Mutations in a minibinder against a bacterial hemerythrin-like protein

The binder covered a largely helical surface of a bacterial hemerythrin-like domain-containing protein, where the N-terminal segment and neighbouring helices presented nonpolar side chains bordered by charged ones. The starting design had 82 residues and made nearly all its contacts through its first helix. All structures and outcomes here were computed, not measured, and real binding may differ.

Target sequence: MALAWNDDLAVGFGRIDEQHKELFERYNNLIQSCREGDGREAIGVMLEFMVEYVTVHFAEEDRFMVRYNYPERGEHLAAHRELFDHVNNVRRELQECGPTVAVITSINHTMLAWLIRHVKQTDIKLARFLVAQAA

Starting binder sequence: SAAERNAVAFRILETQGDIATVELGLNFVQGDYREAVRSGRASRARIEALAAKIRQLEVELARLEAKHRRLQRELAELRRQS

Computed backbone of the complex, before any changes:
Amino acid sequence: MALAWNDDLAVGFGRIDEQHKELFERYNNLIQSCREGDGREAIGVMLEFMVEYVTVHFAEEDRFMVRYNYPERGEHLAAHRELFDHVNNVRRELQECGPTVAVITSINHTMLAWLIRHVKQTDIKLARFLVAQAA
Amino acid sequence: SAAERNAVAFRILETQGDIATVELGLNFVQGDYREAVRSGRASRARIEALAAKIRQLEVELARLEAKHRRLQRELAELRRQS
Repeated sequence: MALAWNDDLAVGFGRIDEQHKELFERYNNLIQSCREGDGREAIGVMLEFMVEYVTVHFAEEDRFMVRYNYPERGEHLAAHRELFDHVNNVRRELQECGPTVAVITSINHTMLAWLIRHVKQTDIKLARFLVAQAA
Repeated sequence: SAAERNAVAFRILETQGDIATVELGLNFVQGDYREAVRSGRASRARIEALAAKIRQLEVELARLEAKHRRLQRELAELRRQS
């Protein structure tokens, strides 16, 4: 099942919505590659590509937060650090246990659950603030 | 309302993610099962455990697909009311 974008998912700030669409497309492409190849051994590479792209997204959000003096920047950055803590935990699990089915599904679930929650809860607050600044 | 549509849209996205997770797990367990059978070297207990895991994941997938269909109908109804 692909993560399907629709306009009811929009947080309301064009640049952030563009990045969310791209994040979903990147996830879908990585999962498809994992299914088609020897995806068990590729899961670590997939994790690192996803982390790299999420890092670019976080840097863009921080540029907006700094540019517009977003008052909740500290809380937003704490949410970013939470993801990296989860990533470090799943990296250790992969190193210790190898790419078992349990580890692969744990990695996938952690990344998806965090990504969806961040879009739904954290980025919508930033988007609302940025839209209000344009008024 | 737009807020109601947004909430249901995120529940759909979450359900799509859950389906993708189960599908990935099922893909790999099915591969392990086929290899265990083909090799002739896996114990009977291992083959039975893989088959049981496949059945467990298939039940979960069916549940999530039903939830996904229900949420899609709910979103369509909310869009008609807008």

Each design was made from the best one so far, termed the current lead, and compared with it. Residues belong to the binder unless marked as the target's.

Design 1. F10→I/G17→I changed two positions in the first helix: F10 lay against target L9, V119 and K120, while G17 only grazed target L3 and L112. Once the pair was introduced, predicted binding became far weaker. I10 retained only target K120, and I17 met target L3, N108 and L112. A bulky residue replacing glycine may have crowded the interface, although the two effects could not be separated.

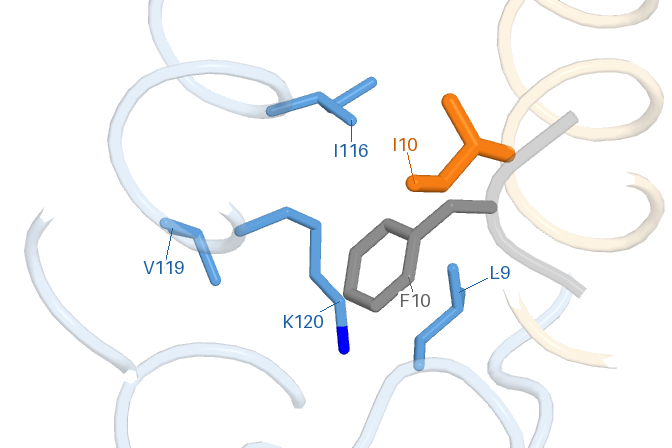
F10→I is shown with target L9, I116, V119 and K120, with the old side chain gray, the new one orange and target residues blue. Only one of the repeated predictions is pictured each time, with dashes for its possible hydrogen bonds; the text follows the consensus of the predictions, so the two can differ.

Design 2. F10→Q/R79→K replaced the same phenylalanine and a second-helix arginine that hydrogen-bonded to target N6 and formed a salt bridge with target D8. With these mutations in the current lead, modelled binding was greatly weakened. Q10 touched only target I116, K79 scarcely reached the target, and binder N6 and A9 lost their contacts. A looser hold around target D8 and L9 was the likely cause.

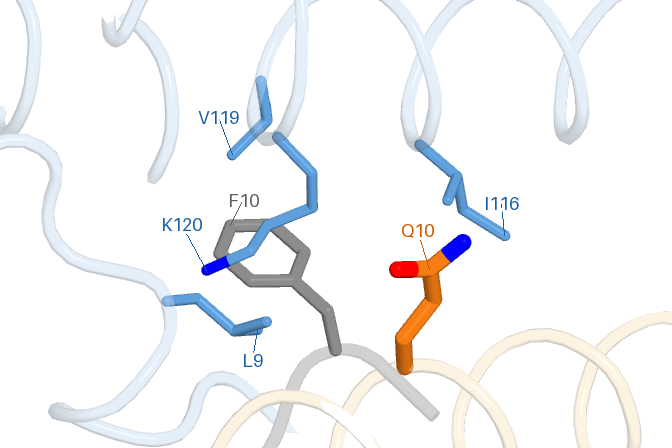
F10→Q is shown with target L9, I116, V119 and K120.

Design 3. A20→I/N27→D altered two residues with only marginal contacts, A20 near target M1, Y27 and N108, and N27 near target R35. Compared with the current lead, the pair produced tighter predicted binding and was carried forward. I20 nestled among target M1, A2, L3, Y27 and I31, and D27 formed a salt bridge with target R35. Filling a nonpolar hollow and pairing opposite charges could both have contributed.

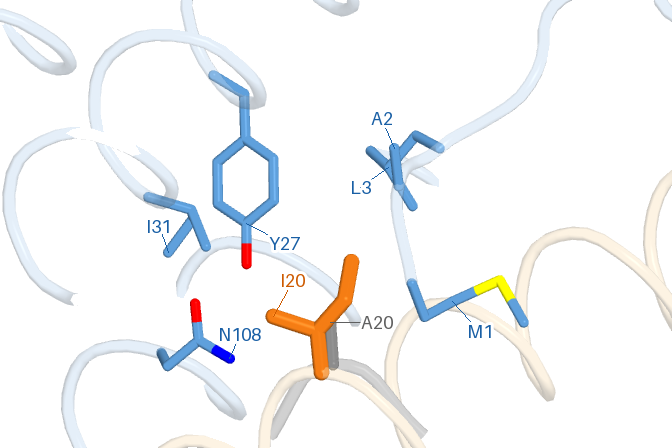
A20→I is shown with target M1, A2, L3, Y27, I31 and N108.

Design 4. Q16→I replaced a glutamine that rested on target M1 and hydrogen-bonded to the backbone of target A4. The variant showed a loss of predicted affinity. I16 touched target M1 and L3, but its side chain could not form the hydrogen bond, which was apparently worth more than the added nonpolar contact.

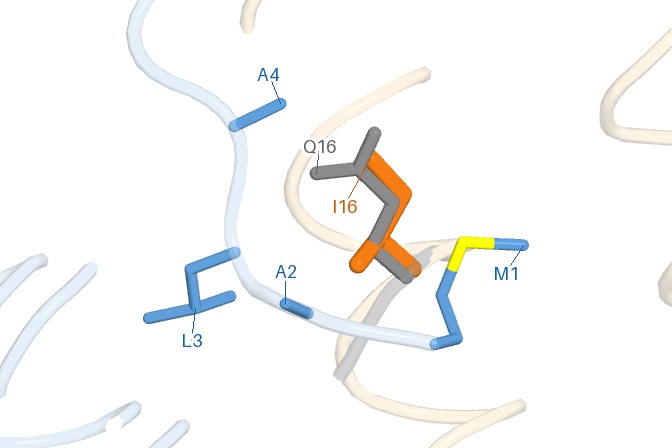
Q16→I is shown with target M1, A2, L3 and A4.

Design 5. N6→R lengthened a binder side chain that hydrogen-bonded to the backbone of target D8. Against the current lead, it came out ahead on predicted binding and was kept. R6 bonded instead to the backbone of target K120 and lay against target I124. Arginine's reach probably let it anchor this end of the helix to another part of the target.

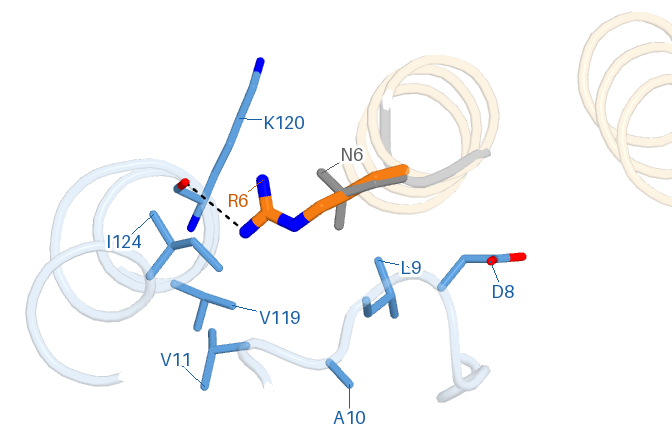
N6→R is shown with target D8, L9, A10, V11, V119, K120 and I124.

Design 6. F10→I/R79→Q changed the ring on target L9, V119 and K120 and the arginine bonded to target N6 and D8. Once both were introduced, the computed interaction strengthened, and this design became the current lead. I10 kept target L9 and K120, Q79 hydrogen-bonded to target D8, and R6 gained bonds to the backbone of target L9, A10 and V119. The smaller residue at position 10 may have made room for R6, which design 1 lacked, but neither mutation was tested alone.

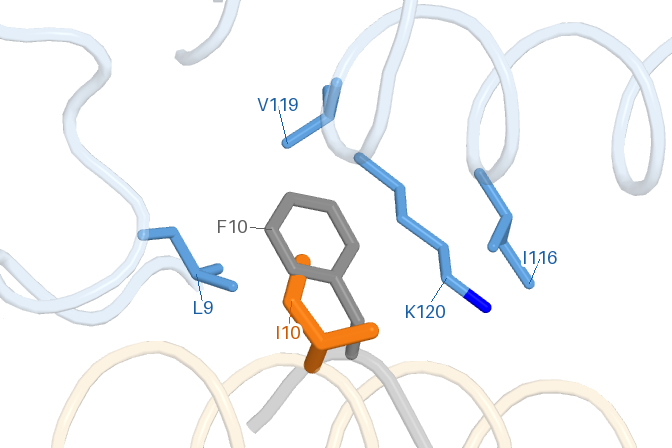
F10→I is shown with target L9, I116, V119 and K120.

Design 7. I10→T/L13→K put polar residues in place of I10, which touched target L9 and K120, and L13, which sat among target L3, L9, F24 and I116. With both introduced, the design was expected to be a far weaker binder. It could not be placed reliably on the target, so its contacts were unknown. Burying a lysine charge in so nonpolar a patch was a plausible cause, though T10 may have contributed.

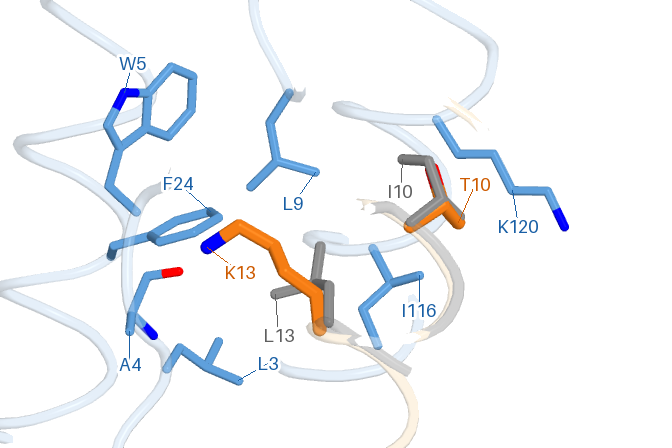
I10→T/L13→K is overlaid on the earlier design's pose, with target L3, L9, F24, I116 and K120.

Design 8. A9→M enlarged an alanine that sat against target D8 and L9. When it entered the current lead, predicted binding was sharply reduced. M9 touched target N6 and L9, while the hydrogen bonds from Q79 to target D8 and from R6 to target A10 disappeared. The longer side chain seemed to disturb the polar contacts around it.

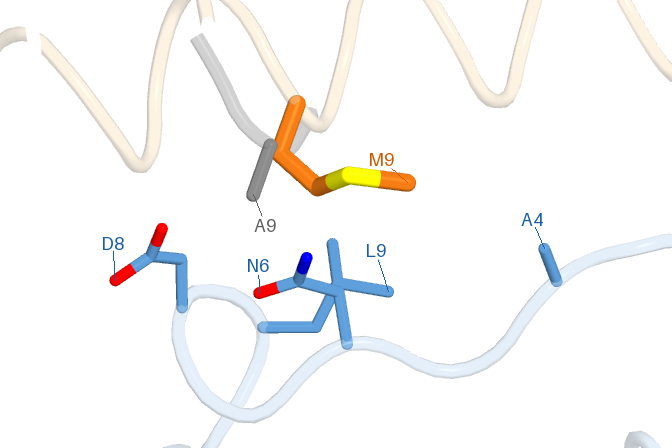
A9→M is shown with target A4, N6, D8 and L9.

Design 9. E23→Q neutralised a glutamate that touched target M1 and R35, hydrogen-bonding to the backbone of the first and forming a salt bridge with the second. It produced modelled binding about equal to that of the current lead and was not adopted. Q23 kept both partners, with a hydrogen bond replacing the salt bridge. The charge appeared dispensable, perhaps because D27 also paired with target R35.

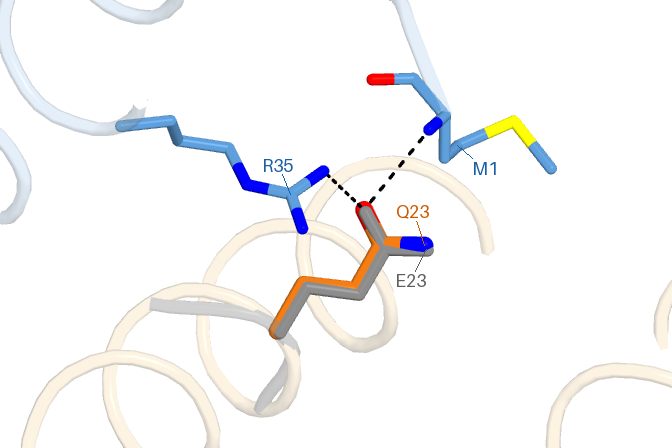
E23→Q is shown with target M1 and R35.

Design 10. I20→L/F28→W changed the isoleucine lodged among target M1, A2, L3, Y27 and I31 and a phenylalanine lying on target V101 and I104. The variant showed a large loss of predicted affinity. L20 no longer reached target Y27 or I31, W28 lay on target R40 and I104, and E14 lost its salt bridge to target K120, although D32 gained one to target R40. Leucine's different branching may have fitted the hollow less well.

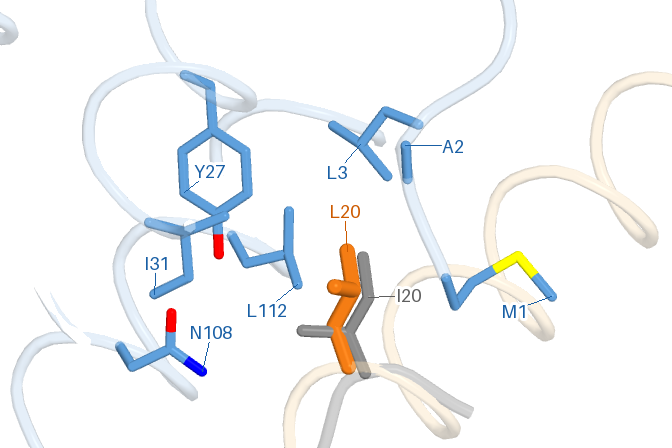
I20→L is shown with target M1, A2, L3, Y27 and I31.

Design 11. L13→P/D27→Q replaced the leucine on target L3, L9, F24 and I116 and the aspartate paired with target R35. Against the current lead, it was predicted to lose heavily on binding. P13 no longer touched target L3, Q27 hydrogen-bonded to the backbone of target R35, and the salt bridges from positions 14 and 27 were gone. Proline, which lacks the backbone hydrogen a helix uses, probably distorted the main binding helix.

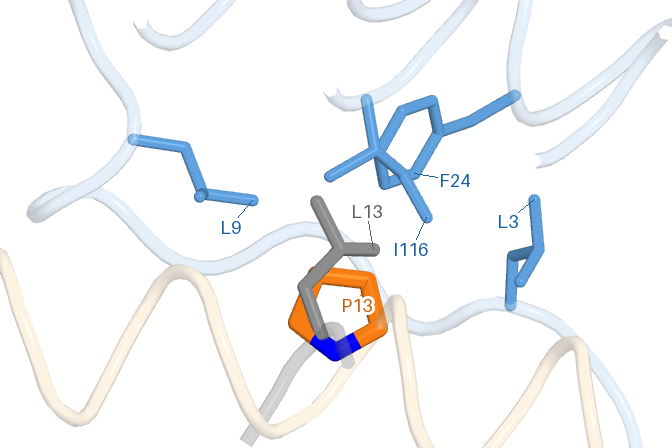
L13→P is shown with target L3, L9, F24 and I116.

Design 12. A9→F/G17→V enlarged two small residues, A9 against target D8 and L9, and G17 just within reach of target L3 and L112. Once they were introduced, the modelled interaction weakened greatly. F9 met target N6 and L9, and V17 met target L112, but R6 lost its bonds to the backbone of target L9 and A10. Together with designs 1 and 8, this suggested little spare room at these positions, although position 17 was never changed alone.

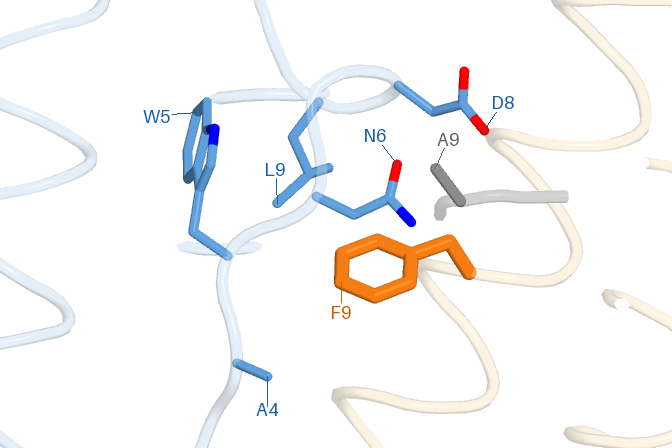
A9→F is shown with target A4, W5, N6, D8 and L9.

Design 13. A9→E/Q79→A changed the alanine on target D8 and L9 and the glutamine hydrogen-bonded to target D8. With both in place, the design became a much weaker binder in the prediction. E9 hydrogen-bonded to target N6 but brought its negative charge close to target D8, and A79 made no stable contact. Repulsion, added bulk and the lost hydrogen bond could each have played a part.

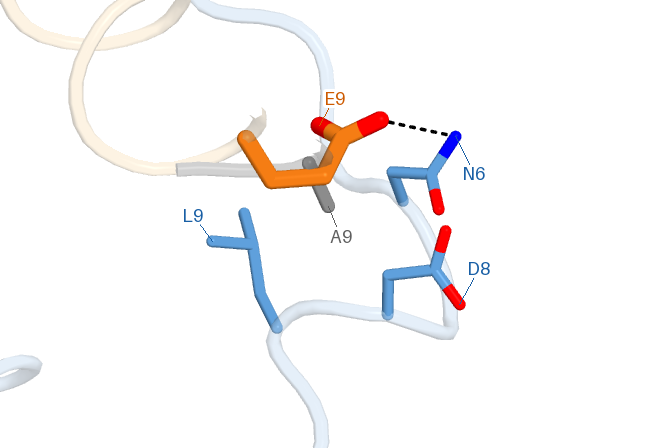
A9→E is shown with target N6, D8 and L9.

Design 14. F28→W, this time alone, enlarged the ring lying on target V101 and I104. When it was introduced into the current lead, computed binding was essentially unchanged, and F28 was retained. W28 rested on target T100 and V101, apparently exchanging one contact for another of similar value. This tolerance pointed to I20→L, alone or in combination, as the source of the loss in design 10.

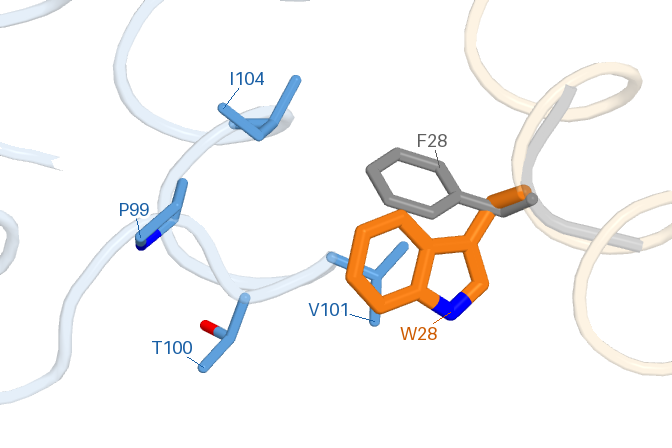
F28→W is shown with target P99, T100, V101 and I104.

Design 15. D27→Y/F28→V replaced the aspartate bridged to target R35 and the ring on target V101 and I104. Compared with the current lead, the pair produced much looser predicted binding. The new tyrosine leaned on target R35 without a salt bridge, and E23 and L24 no longer packed against that arginine. Because V28 kept both of the ring's partners, disruption around target R35 seemed the likelier cause, though valine's smaller size may also have mattered.

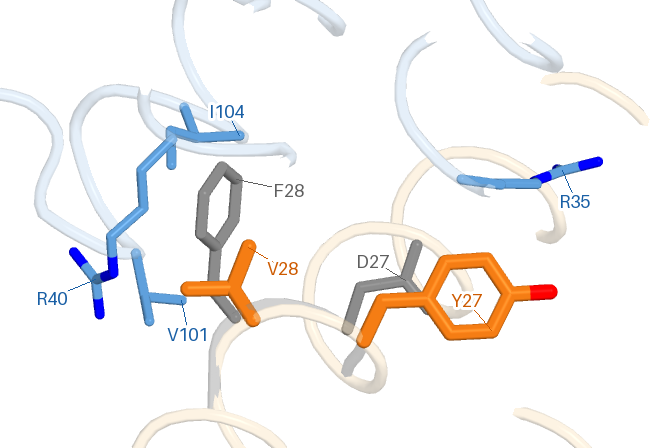
D27→Y/F28→V is shown with the old binder overlaid on the new pose, beside target R35, R40, V101 and I104.

Design 16. Q16→L replaced the glutamine that now touched target M1 and L3 and hydrogen-bonded to the backbone of target A4. Predicted affinity fell in this variant. L16 contacted all three residues but formed no hydrogen bond, and H68 lost contact with target M1. As in design 4, nonpolar contact appeared to be a poor substitute for the bond to the backbone.

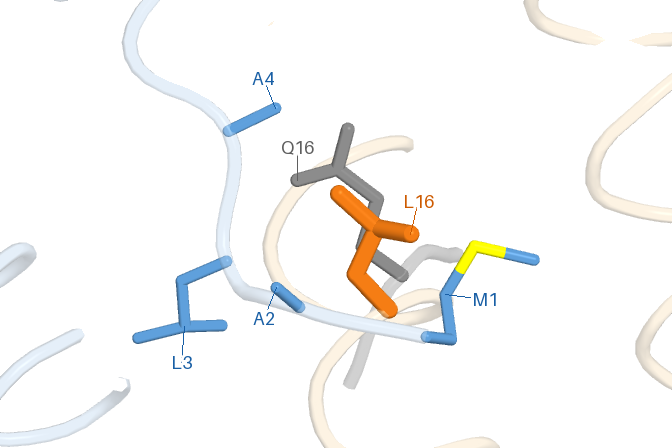
Q16→L is shown with target M1, A2, L3 and A4.

Design 17. R5→W replaced an arginine near the start of the first helix that lay against target D8 and formed a salt bridge with it. Against the current lead, it fell far behind on expected binding. No reliable bound arrangement emerged, so new contacts could not explain the result. Tryptophan cannot pair with an acidic side chain as arginine does, which may account for the loss.

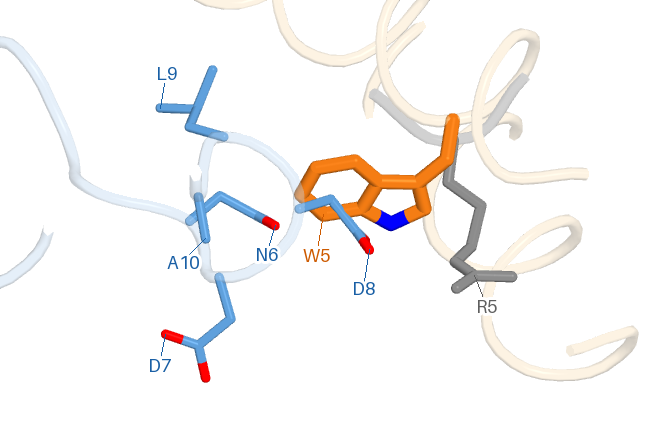
R5→W is overlaid on the earlier design's pose, with target N6, D7, D8, L9 and A10.

Design 18. L13→P, now alone, replaced the leucine seated among target L3, L9, F24 and I116. Once it was introduced, the predicted interaction weakened severely. P13 lost target L3, A9 lost target L9, and the bonds from E14 to target K120 and from R6 to target V119 broke. These scattered losses were consistent with a distorted helix, and proline alone could have accounted for the result of design 11.

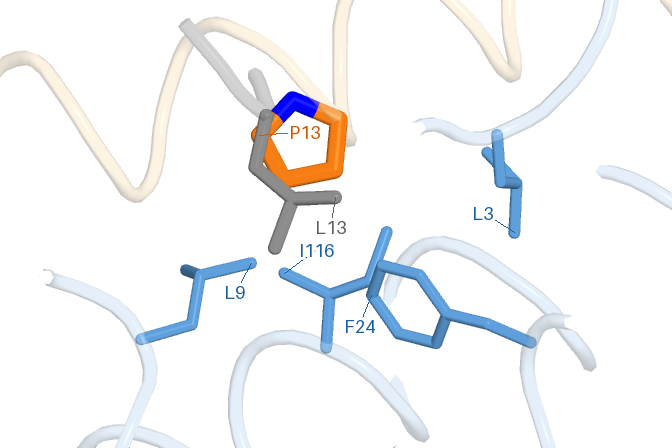
L13→P is shown with target L3, L9, F24 and I116.

Design 19. F28→L/L75→S changed the ring on target V101 and I104 and a second-helix leucine that only brushed target N6 and D8. With both introduced, the design was modelled as neither a clearly tighter nor a weaker binder, and the current lead stood. L28 kept the ring's partners, and S75 remained peripheral. Position 28 apparently did not need an aromatic side chain.

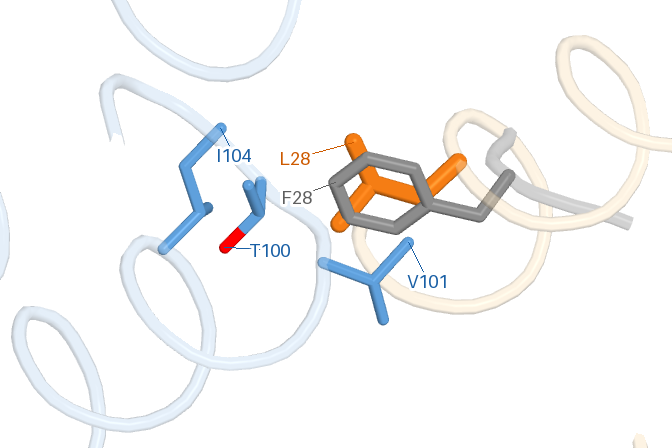
F28→L is shown with target T100, V101 and I104.

The best design overall was design 6, which carried N6→R/F10→I/A20→I/N27→D/R79→Q. It was predicted to bind far more tightly than the starting design, and its interface was modelled with confidence.

Final binder sequence: SAAERRAVAIRILETQGDIITVELGLDFVQGDYREAVRSGRASRARIEALAAKIRQLEVELARLEAKHRRLQRELAELQRQS

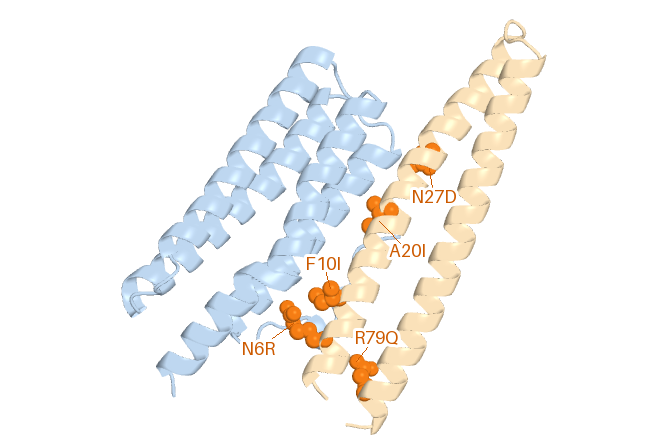
The whole final complex is shown with the target pale blue, the binder pale orange and the side chains that differ from the start as orange spheres.

Taken together, the predictions favoured an unbroken helix with a nonpolar centre and polar anchors on either side. At the centre, they favoured leucine at position 13 against target L3, L9, F24 and I116, and isoleucine at position 20 reaching from the target's N-terminus to its Y27 and I31. The favoured anchors were arginine at position 5 for target D8, arginine at 6 and glutamine at 16 for the target backbone, and aspartate at 27 for target R35. Isoleucine at 10 and glutamine at 79 were favoured as a pair in the presence of R6, and the gain from positions 20 and 27 was likewise seen only jointly. Position 23 tolerated glutamine, and position 28 accepted other large nonpolar residues.

The predictions argued against proline at position 13, side chains larger than alanine at 9, nonpolar replacements at 16 and tryptophan at 5. On the weaker evidence of paired mutations, they also disfavoured polar residues at 10, lysine at 13, bulk at 17, leucine at 20 and loss of the negative charge at 27.